The target is the antibiotic biosynthesis monooxygenase of Ilumatobacter sp.

Target sequence: MSKISLIAKITAADGKSTDLRDALGRLVAAADEEDGLEVYSAHAANDEPGTFYFFELYRDGDALSTHGQSEAMKAAMAAVGECLGGAPELTMMTPVVAKGLDL

Starting binder sequence: MSERERLRRRVARALENPIFINAYIMLGAYYGRKVREGMDPDEAEDEFLEPMAKTIDLVERALRQ

This is the structural model for those sequences.
């Protein structure tokens, strides 16, 4: 089974960029217990204030299928939702080569 | 069957997989806020169901590989 990666483009509603950033931090903190979630990171888009790209790397499909079941993760997801300017845009991917990722 | 009803059924079936519950919670919070801000609830449901269906499709295809 190959690893699975994805990128989510996440844009804050007007005036909610700081709140979204804080909610994304809660999301990352809540993910600490997910053993098969190898990378879970948010990146601010330098030329689009309030837009973040979230990168995720899963060990396999089982890790993806069991992602995010804790109460802390559900609470953080709701907090992210309150800050959104629109539905996130997901791109599902297969990792090919990397430096700094354990493929 | 209406488009809304078809999508509702697809979403309900997919929610048997816990992975989609987080997307449901996040998008539900977003559109719940939009309704509190004055969006028509029927329009909000229509707009909620489309990204849910997209997310389900993308993830299910990835898991089949």
């Amino acid at each position: 089974m190959s690893k699975i990666s994805l990128i989510a483009k996440i844009t804050a509603a007007d005036g909610k960029s700081t709140d979204l950033r804080d909610a994304l931090g809660r999301l990352v903190a809540a993910a600490d217990e997910e053993d098969g979630l190898e990378v879970y990171s948010a990146h601010a888009a330098n030329d689009e204030p309030g837009t973040f790209y979230f990168f995720e790397l899963y060990r396999d499909g089982d890790a993806l299928s069991t992602h995010g079941q804790s109460e802390a993760m559900k609470a953080a997801m709701a907090a992210v939702g309150e800050c959104l300017g629109g539905a996130p845009e997901l791109t599902m991917m297969t990792p090919v080569v990397a430096k700094g990722l354990d493929l | 069957m209406s488009e809304r009803e078809r999508l509702r059924r697809r979403v309900a079936r997919a929610l048997e997989n816990p992975i989609f519950i987080n997307a449901y919670i996040m998008l539900g919070a977003y559109y719940g806020r939009k309704v509190r801000e004055g969006m028509d609830p029927d329009e909000a449901e229509d707009e909620f169901l489309e990204p849910m269906a997209k997310t389900i499709d993308l993830v299910e295809r990835a898991l089949r590989q």

All structures and binding effects described here are computed and await experimental confirmation.

## Mutant 1

The predicted effect of L58→D, in binder helix 3, is roughly neutral. Leucine rests against the target's L90, whereas aspartate only grazes L90 and M92, and binder T55 also loses contact with L90. This packing appears dispensable in the starting design, which remains the running best.

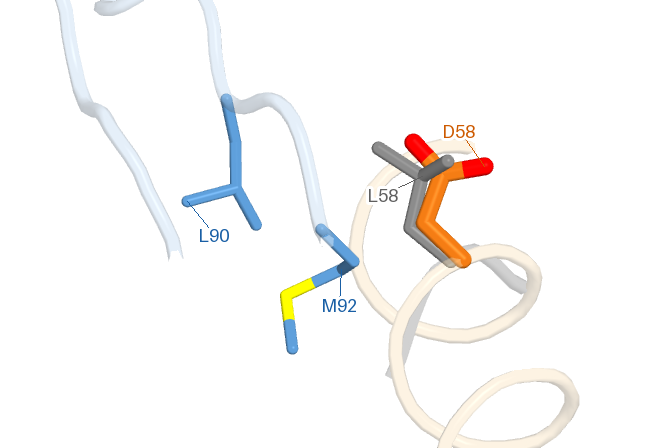
L58→D beside target L90 and M92, with the old side chain gray, the new one orange and target residues blue. Each close-up shows one of several predicted models, with close polar atoms joined by dashes; some don't hold up in repeat predictions, and the text doesn't count them.

## Mutant 2

With I25→Y, M26→S and Y30→M in helix 2, together with L58→D, the design is expected to bind more weakly. Y25 keeps only target K74 of its three former partners, and the short S26 reaches target M77 but no longer V80, L84 or P88. Since L58→D alone is about neutral, the helix 2 substitutions are the likelier cause.

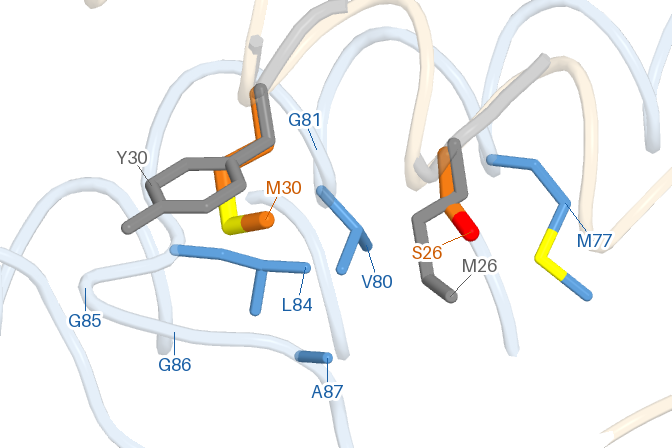
Y30→M and M26→S with target M77, V80, G81 and L84.

## Mutant 3

Following M26→F, the modelled complex is far less stable. Methionine lies against target M77, V80, L84 and P88, while phenylalanine retains only the first two. Both are hydrophobic, so this patch probably suits a flexible chain better than a rigid ring.

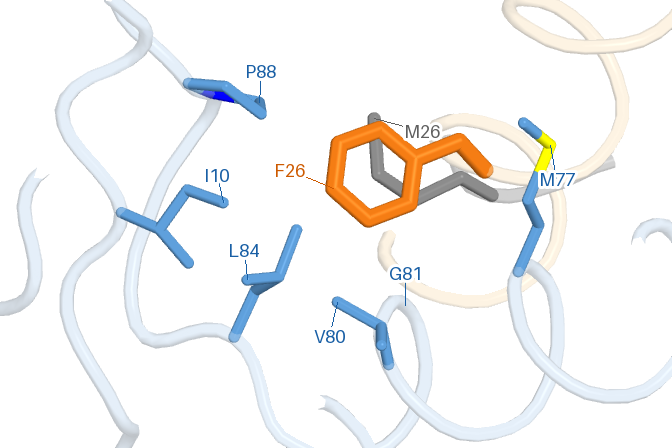
M26→F among target M77, V80, L84 and P88.

## Mutant 4

Together, N22→F, I25→V, V59→A and A62→L amount to a large predicted setback. The mutant cannot be placed reliably on the target, so its contacts are unknown. Phenylalanine lacks the amide with which N22 can hydrogen-bond to the backbone of target G68, but no single substitution can be blamed.

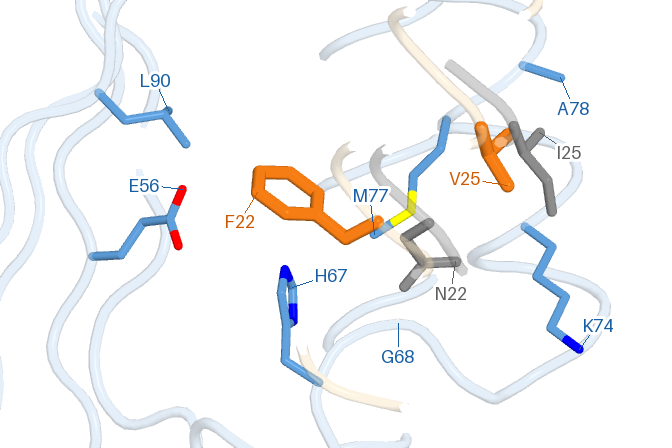
N22→F and I25→V near target G68, K74, M77 and A78.

## Mutant 5

Introducing N17→S, R36→H, V59→L and L63→G gives a much weaker predicted binder, with no dependable binding geometry. In the running best, R36 forms a salt bridge with target E82, and L63 meets target G61 and L64. A mostly uncharged histidine and a glycine would be poorly equipped for those roles.

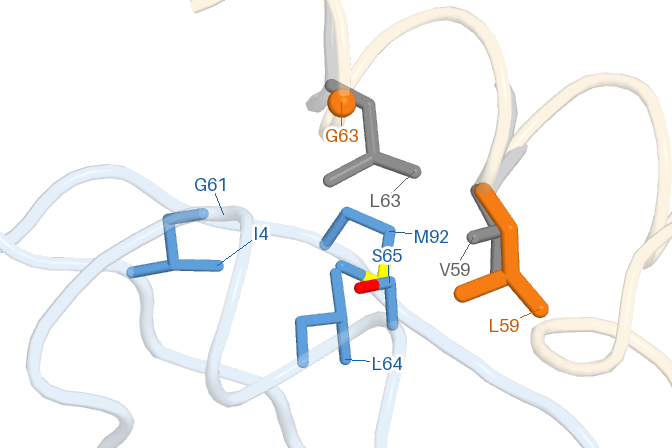
L63→G and V59→L near target G61, L64 and M92.

## Mutant 6

After L63→Y, near the end of helix 3, the computed stability of the complex falls sharply. Tyrosine gains hydrogen bonds to target S65 and the G61 backbone but gives up packing against L64, while binder T55 parts from target L90. The polar gains apparently fail to repay the nonpolar losses.

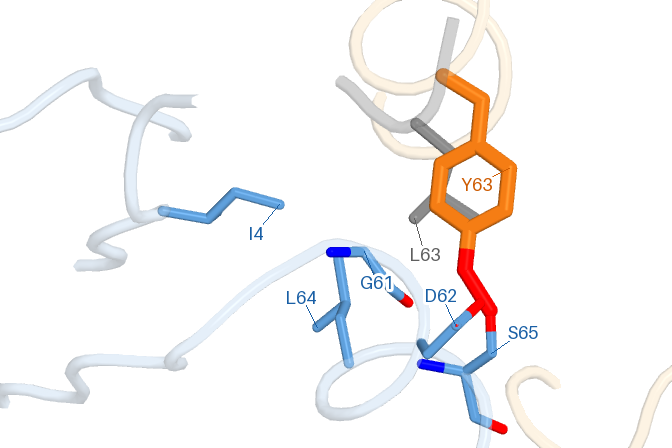
L63→Y with target G61, L64 and S65.

## Mutant 7

The prediction for A29→L, in helix 2, is a large setback. Leucine touches the same target residues as alanine (A78, G81 and E82), but binder I25 loses target K74 and M77, and binder N22 stops packing against target G68. The extra bulk may lever the neighbouring turns away from the target.

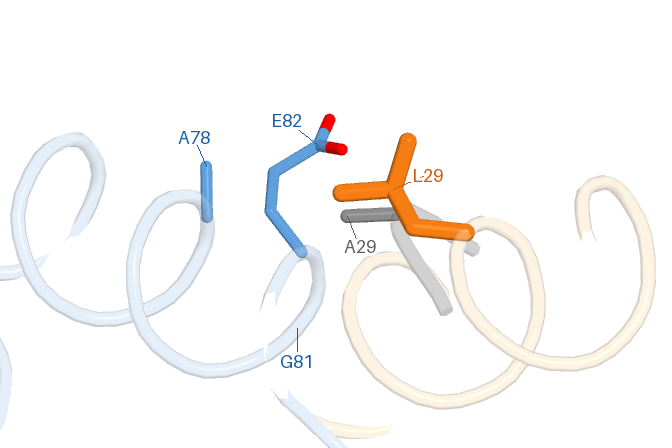
A29→L facing target A78, G81 and E82.

## Mutant 8

With Y30→I and R33→Y swapped into helix 2, predicted binding is much weaker, and no trustworthy arrangement of the complex emerges. Y30 normally covers target G81 and L84 through G86, while R33 hydrogen-bonds to the backbone of target E82 and L84. Disrupting either anchor could account for the result.

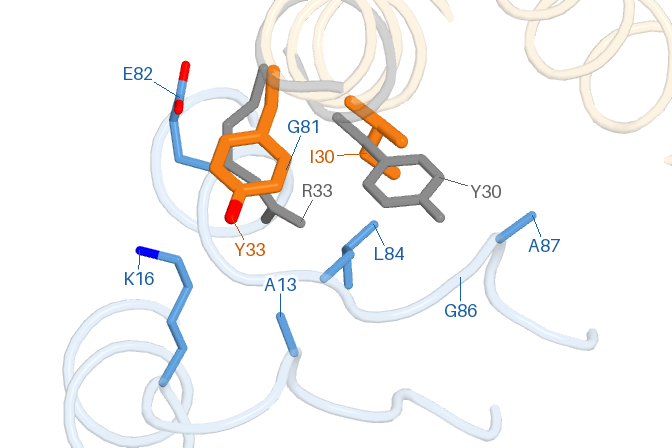
R33→Y and Y30→I, superimposed on the earlier design's pose, with target K16, E82 and L84.

## Mutant 9

Following I21→E and Y30→F, both in helix 2, the complex is predicted to be more stable. Where isoleucine merely brushes target K74, glutamate forms a salt bridge. F30 preserves the ring's packing on target G81, L84, G85 and G86, although the hydrogen bond to G85 disappears. The charge pair plausibly supplies the gain, but neither substitution is tested alone. Both are carried forward in the new running best.

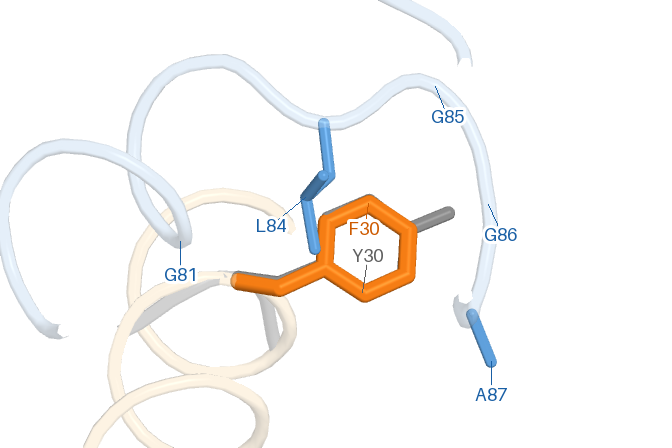
Y30→F against target G81, L84, G85 and G86.

## Mutant 10

E21→T with R33→H is a large computed setback. T21 forfeits the salt bridge to target K74. H33 hydrogen-bonds to target K16 but loses arginine's bonds to the E82 and L84 backbone, probably for lack of reach. The costs of these two losses cannot be separated.

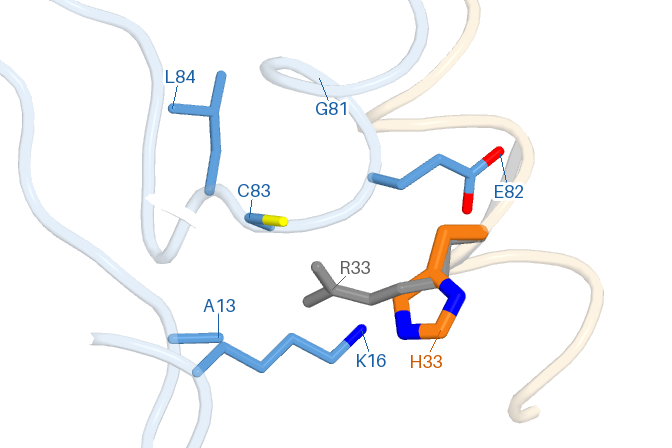
R33→H near target K16, E82 and L84.

## Mutant 11

Substituting R36→S in helix 2 and T55→L in helix 3 leaves a weaker predicted binder. Serine abandons the salt bridge with target E82, and leucine, although more hydrophobic than threonine, makes only marginal contact with target L90. Binder L58 also loses L90, so both charge pairing and packing may contribute.

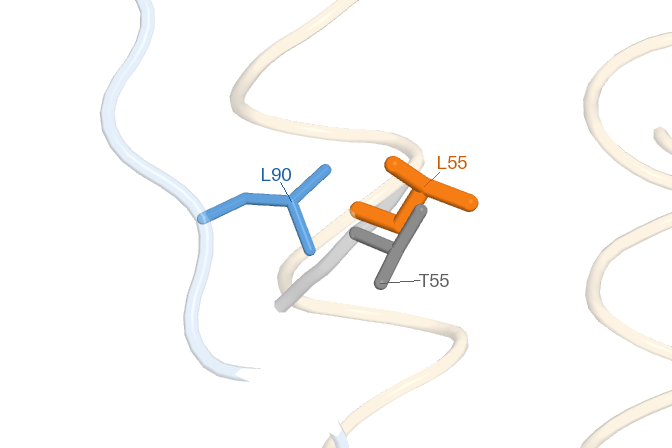
T55→L beside target L90.

## Mutant 12

After E21→K, N22→S, A29→L and F30→Q, the modelled complex is much less stable. K21 puts a like charge near target K74 and loses the salt bridge, S22 misses the hydrogen bond to target G68, and Q30 covers less surface than the ring did. A29→L, already unfavorable alone, probably adds to the cost.

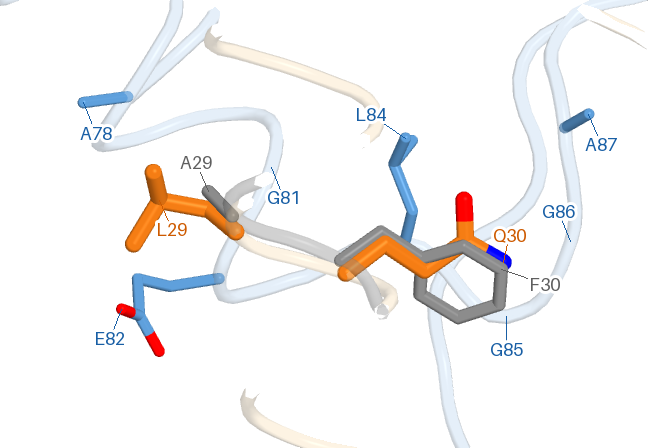
F30→Q and A29→L with target A78, G81, L84 and G86.

## Mutant 13

The combination of M26→K, V59→I, A62→L and L63→I is predicted to be a major setback, and the binder's placement becomes uncertain. Lysine would bring a charge into the nonpolar patch around target M77, V80 and L84, a likely penalty, although the helix 3 substitutions may also matter.

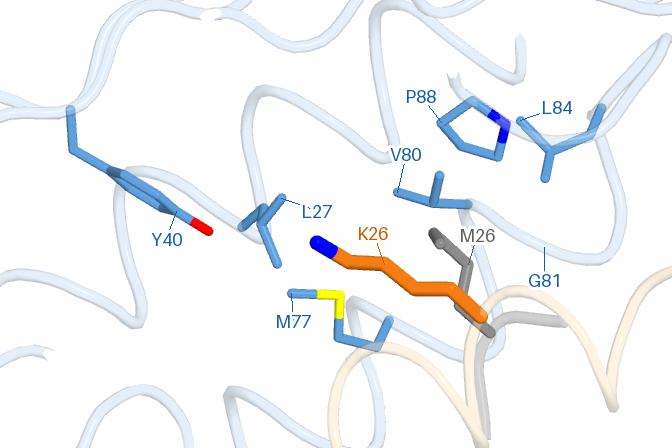
M26→K, overlaid on the earlier design's pose, among target M77, V80, L84 and P88.

## Mutant 14

With L63→V alone, the design is expected to bind more weakly. Valine maintains contact with target L64 but loses G61, suggesting that the shorter side chain cannot span the surface that leucine covers.

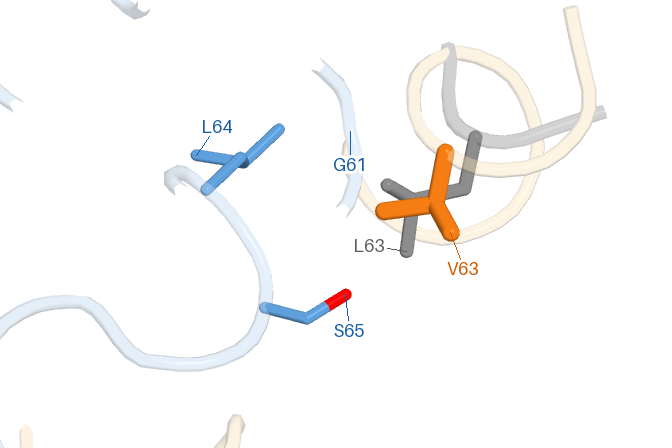
L63→V beside target G61, L64 and S65.

## Mutant 15

Following P18→G, I19→F, N22→Q and A23→M, early in helix 2, the complex gains predicted stability. G18 and F19 form backbone hydrogen bonds with target S65 and L64, respectively, perhaps helped by the removal of proline, which is rigid and lacks an amide hydrogen. Whereas I19 leans on target S65, F19 reaches the hydrophobic L6, L64 and L90.

Q22 keeps the bond to target G68 and adds contact with H67, and M23 meets target L90 where alanine had no stable partner. Binder L63 loses its packing, but the gains seem to outweigh this. All four substitutions enter the running best, their individual contributions unresolved.

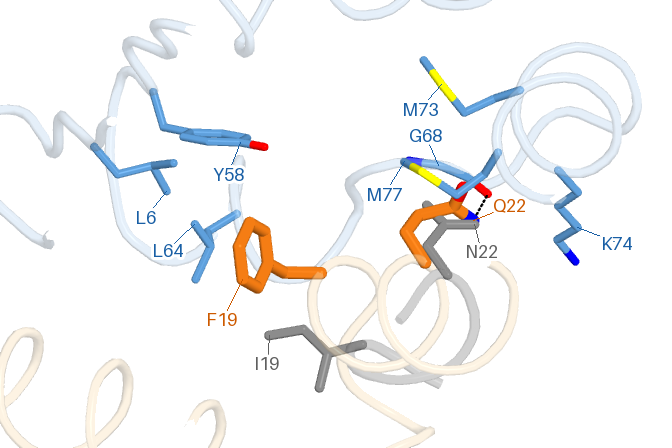
N22→Q and I19→F with target L6, L64, G68 and M77.

## Mutant 16

F20→V, in helix 2, is a predicted improvement and joins the running best. Neither side chain makes lasting contact with the target, so direct contacts do not explain the result. Elsewhere, binder N17 gains a hydrogen bond to target S65, and binder F19 and L63 pick up target H67 and G61, while binder V59 and A62 release target M92. The binder may simply settle differently.

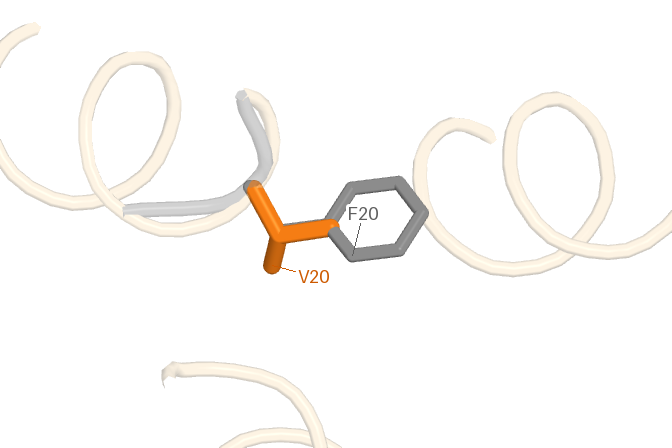
F20→V, with no target residue near enough to be drawn.

## Mutant 17

Swapping in Q22→F, M26→W, V59→T and L63→S yields a far weaker predicted binder. W26 retains methionine's partners and adds target I10 and a hydrogen bond to the M77 backbone. However, F22 loses the bond to target G68, S63 has no consistent partner, and binder A29 and F30 lose target A78 and G81, respectively. The larger rings may gain local contact at the expense of the helix's overall fit.

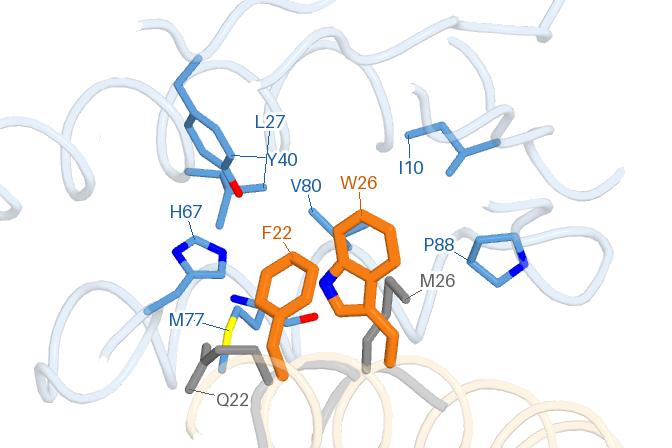
M26→W and Q22→F among target I10, H67, M77, V80 and P88.

## What the predictions favor

The best design overall is mutant 16, which carries P18→G, I19→F, F20→V, I21→E, N22→Q, A23→M and Y30→F. It is predicted to bind far better than the starting design, with a confidently modelled interface.

Final binder sequence: MSERERLRRRVARALENGFVEQMYIMLGAFYGRKVREGMDPDEAEDEFLEPMAKTIDLVERALRQ

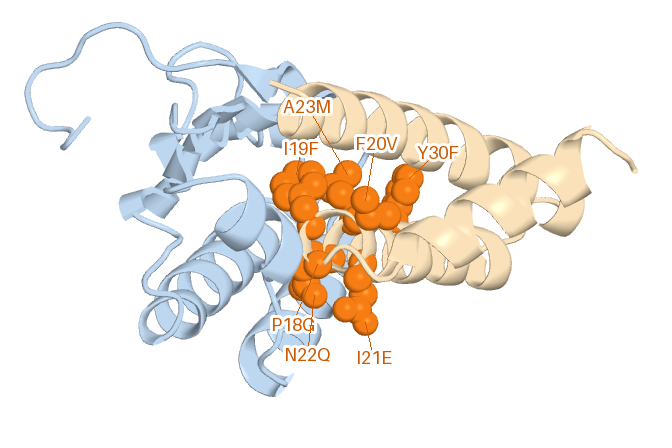
The whole final complex, with the target pale blue, the binder pale orange and side chains that differ from the start as orange spheres.

Binder helix 2 carries most of the interface. At its center, the predictions favor a flexible methionine at 26 for the target's M77, V80, L84 and P88 patch, a small alanine at 29, and an aromatic ring at 30 against target G85 and G86. Polar anchors flank this core: glutamate at 21 for target K74, an amide at 22 for the G68 backbone, and arginines at 33 and 36 around target E82. Glycine at 18 and larger hydrophobic residues at 19 and 23 are favored as a group with Q22, while valine at 20 appears to help indirectly.

On helix 3, position 58 tolerates aspartate in the starting design, whereas leucine at 63 is preferred to tyrosine or valine. The predictions argue against bulk at 29 and phenylalanine at 26. Less directly, since the evidence comes from combined substitutions, they also discourage tryptophan, serine or lysine at 26, a ring at 22, a nonaromatic residue at 30, and removal of the charged anchors.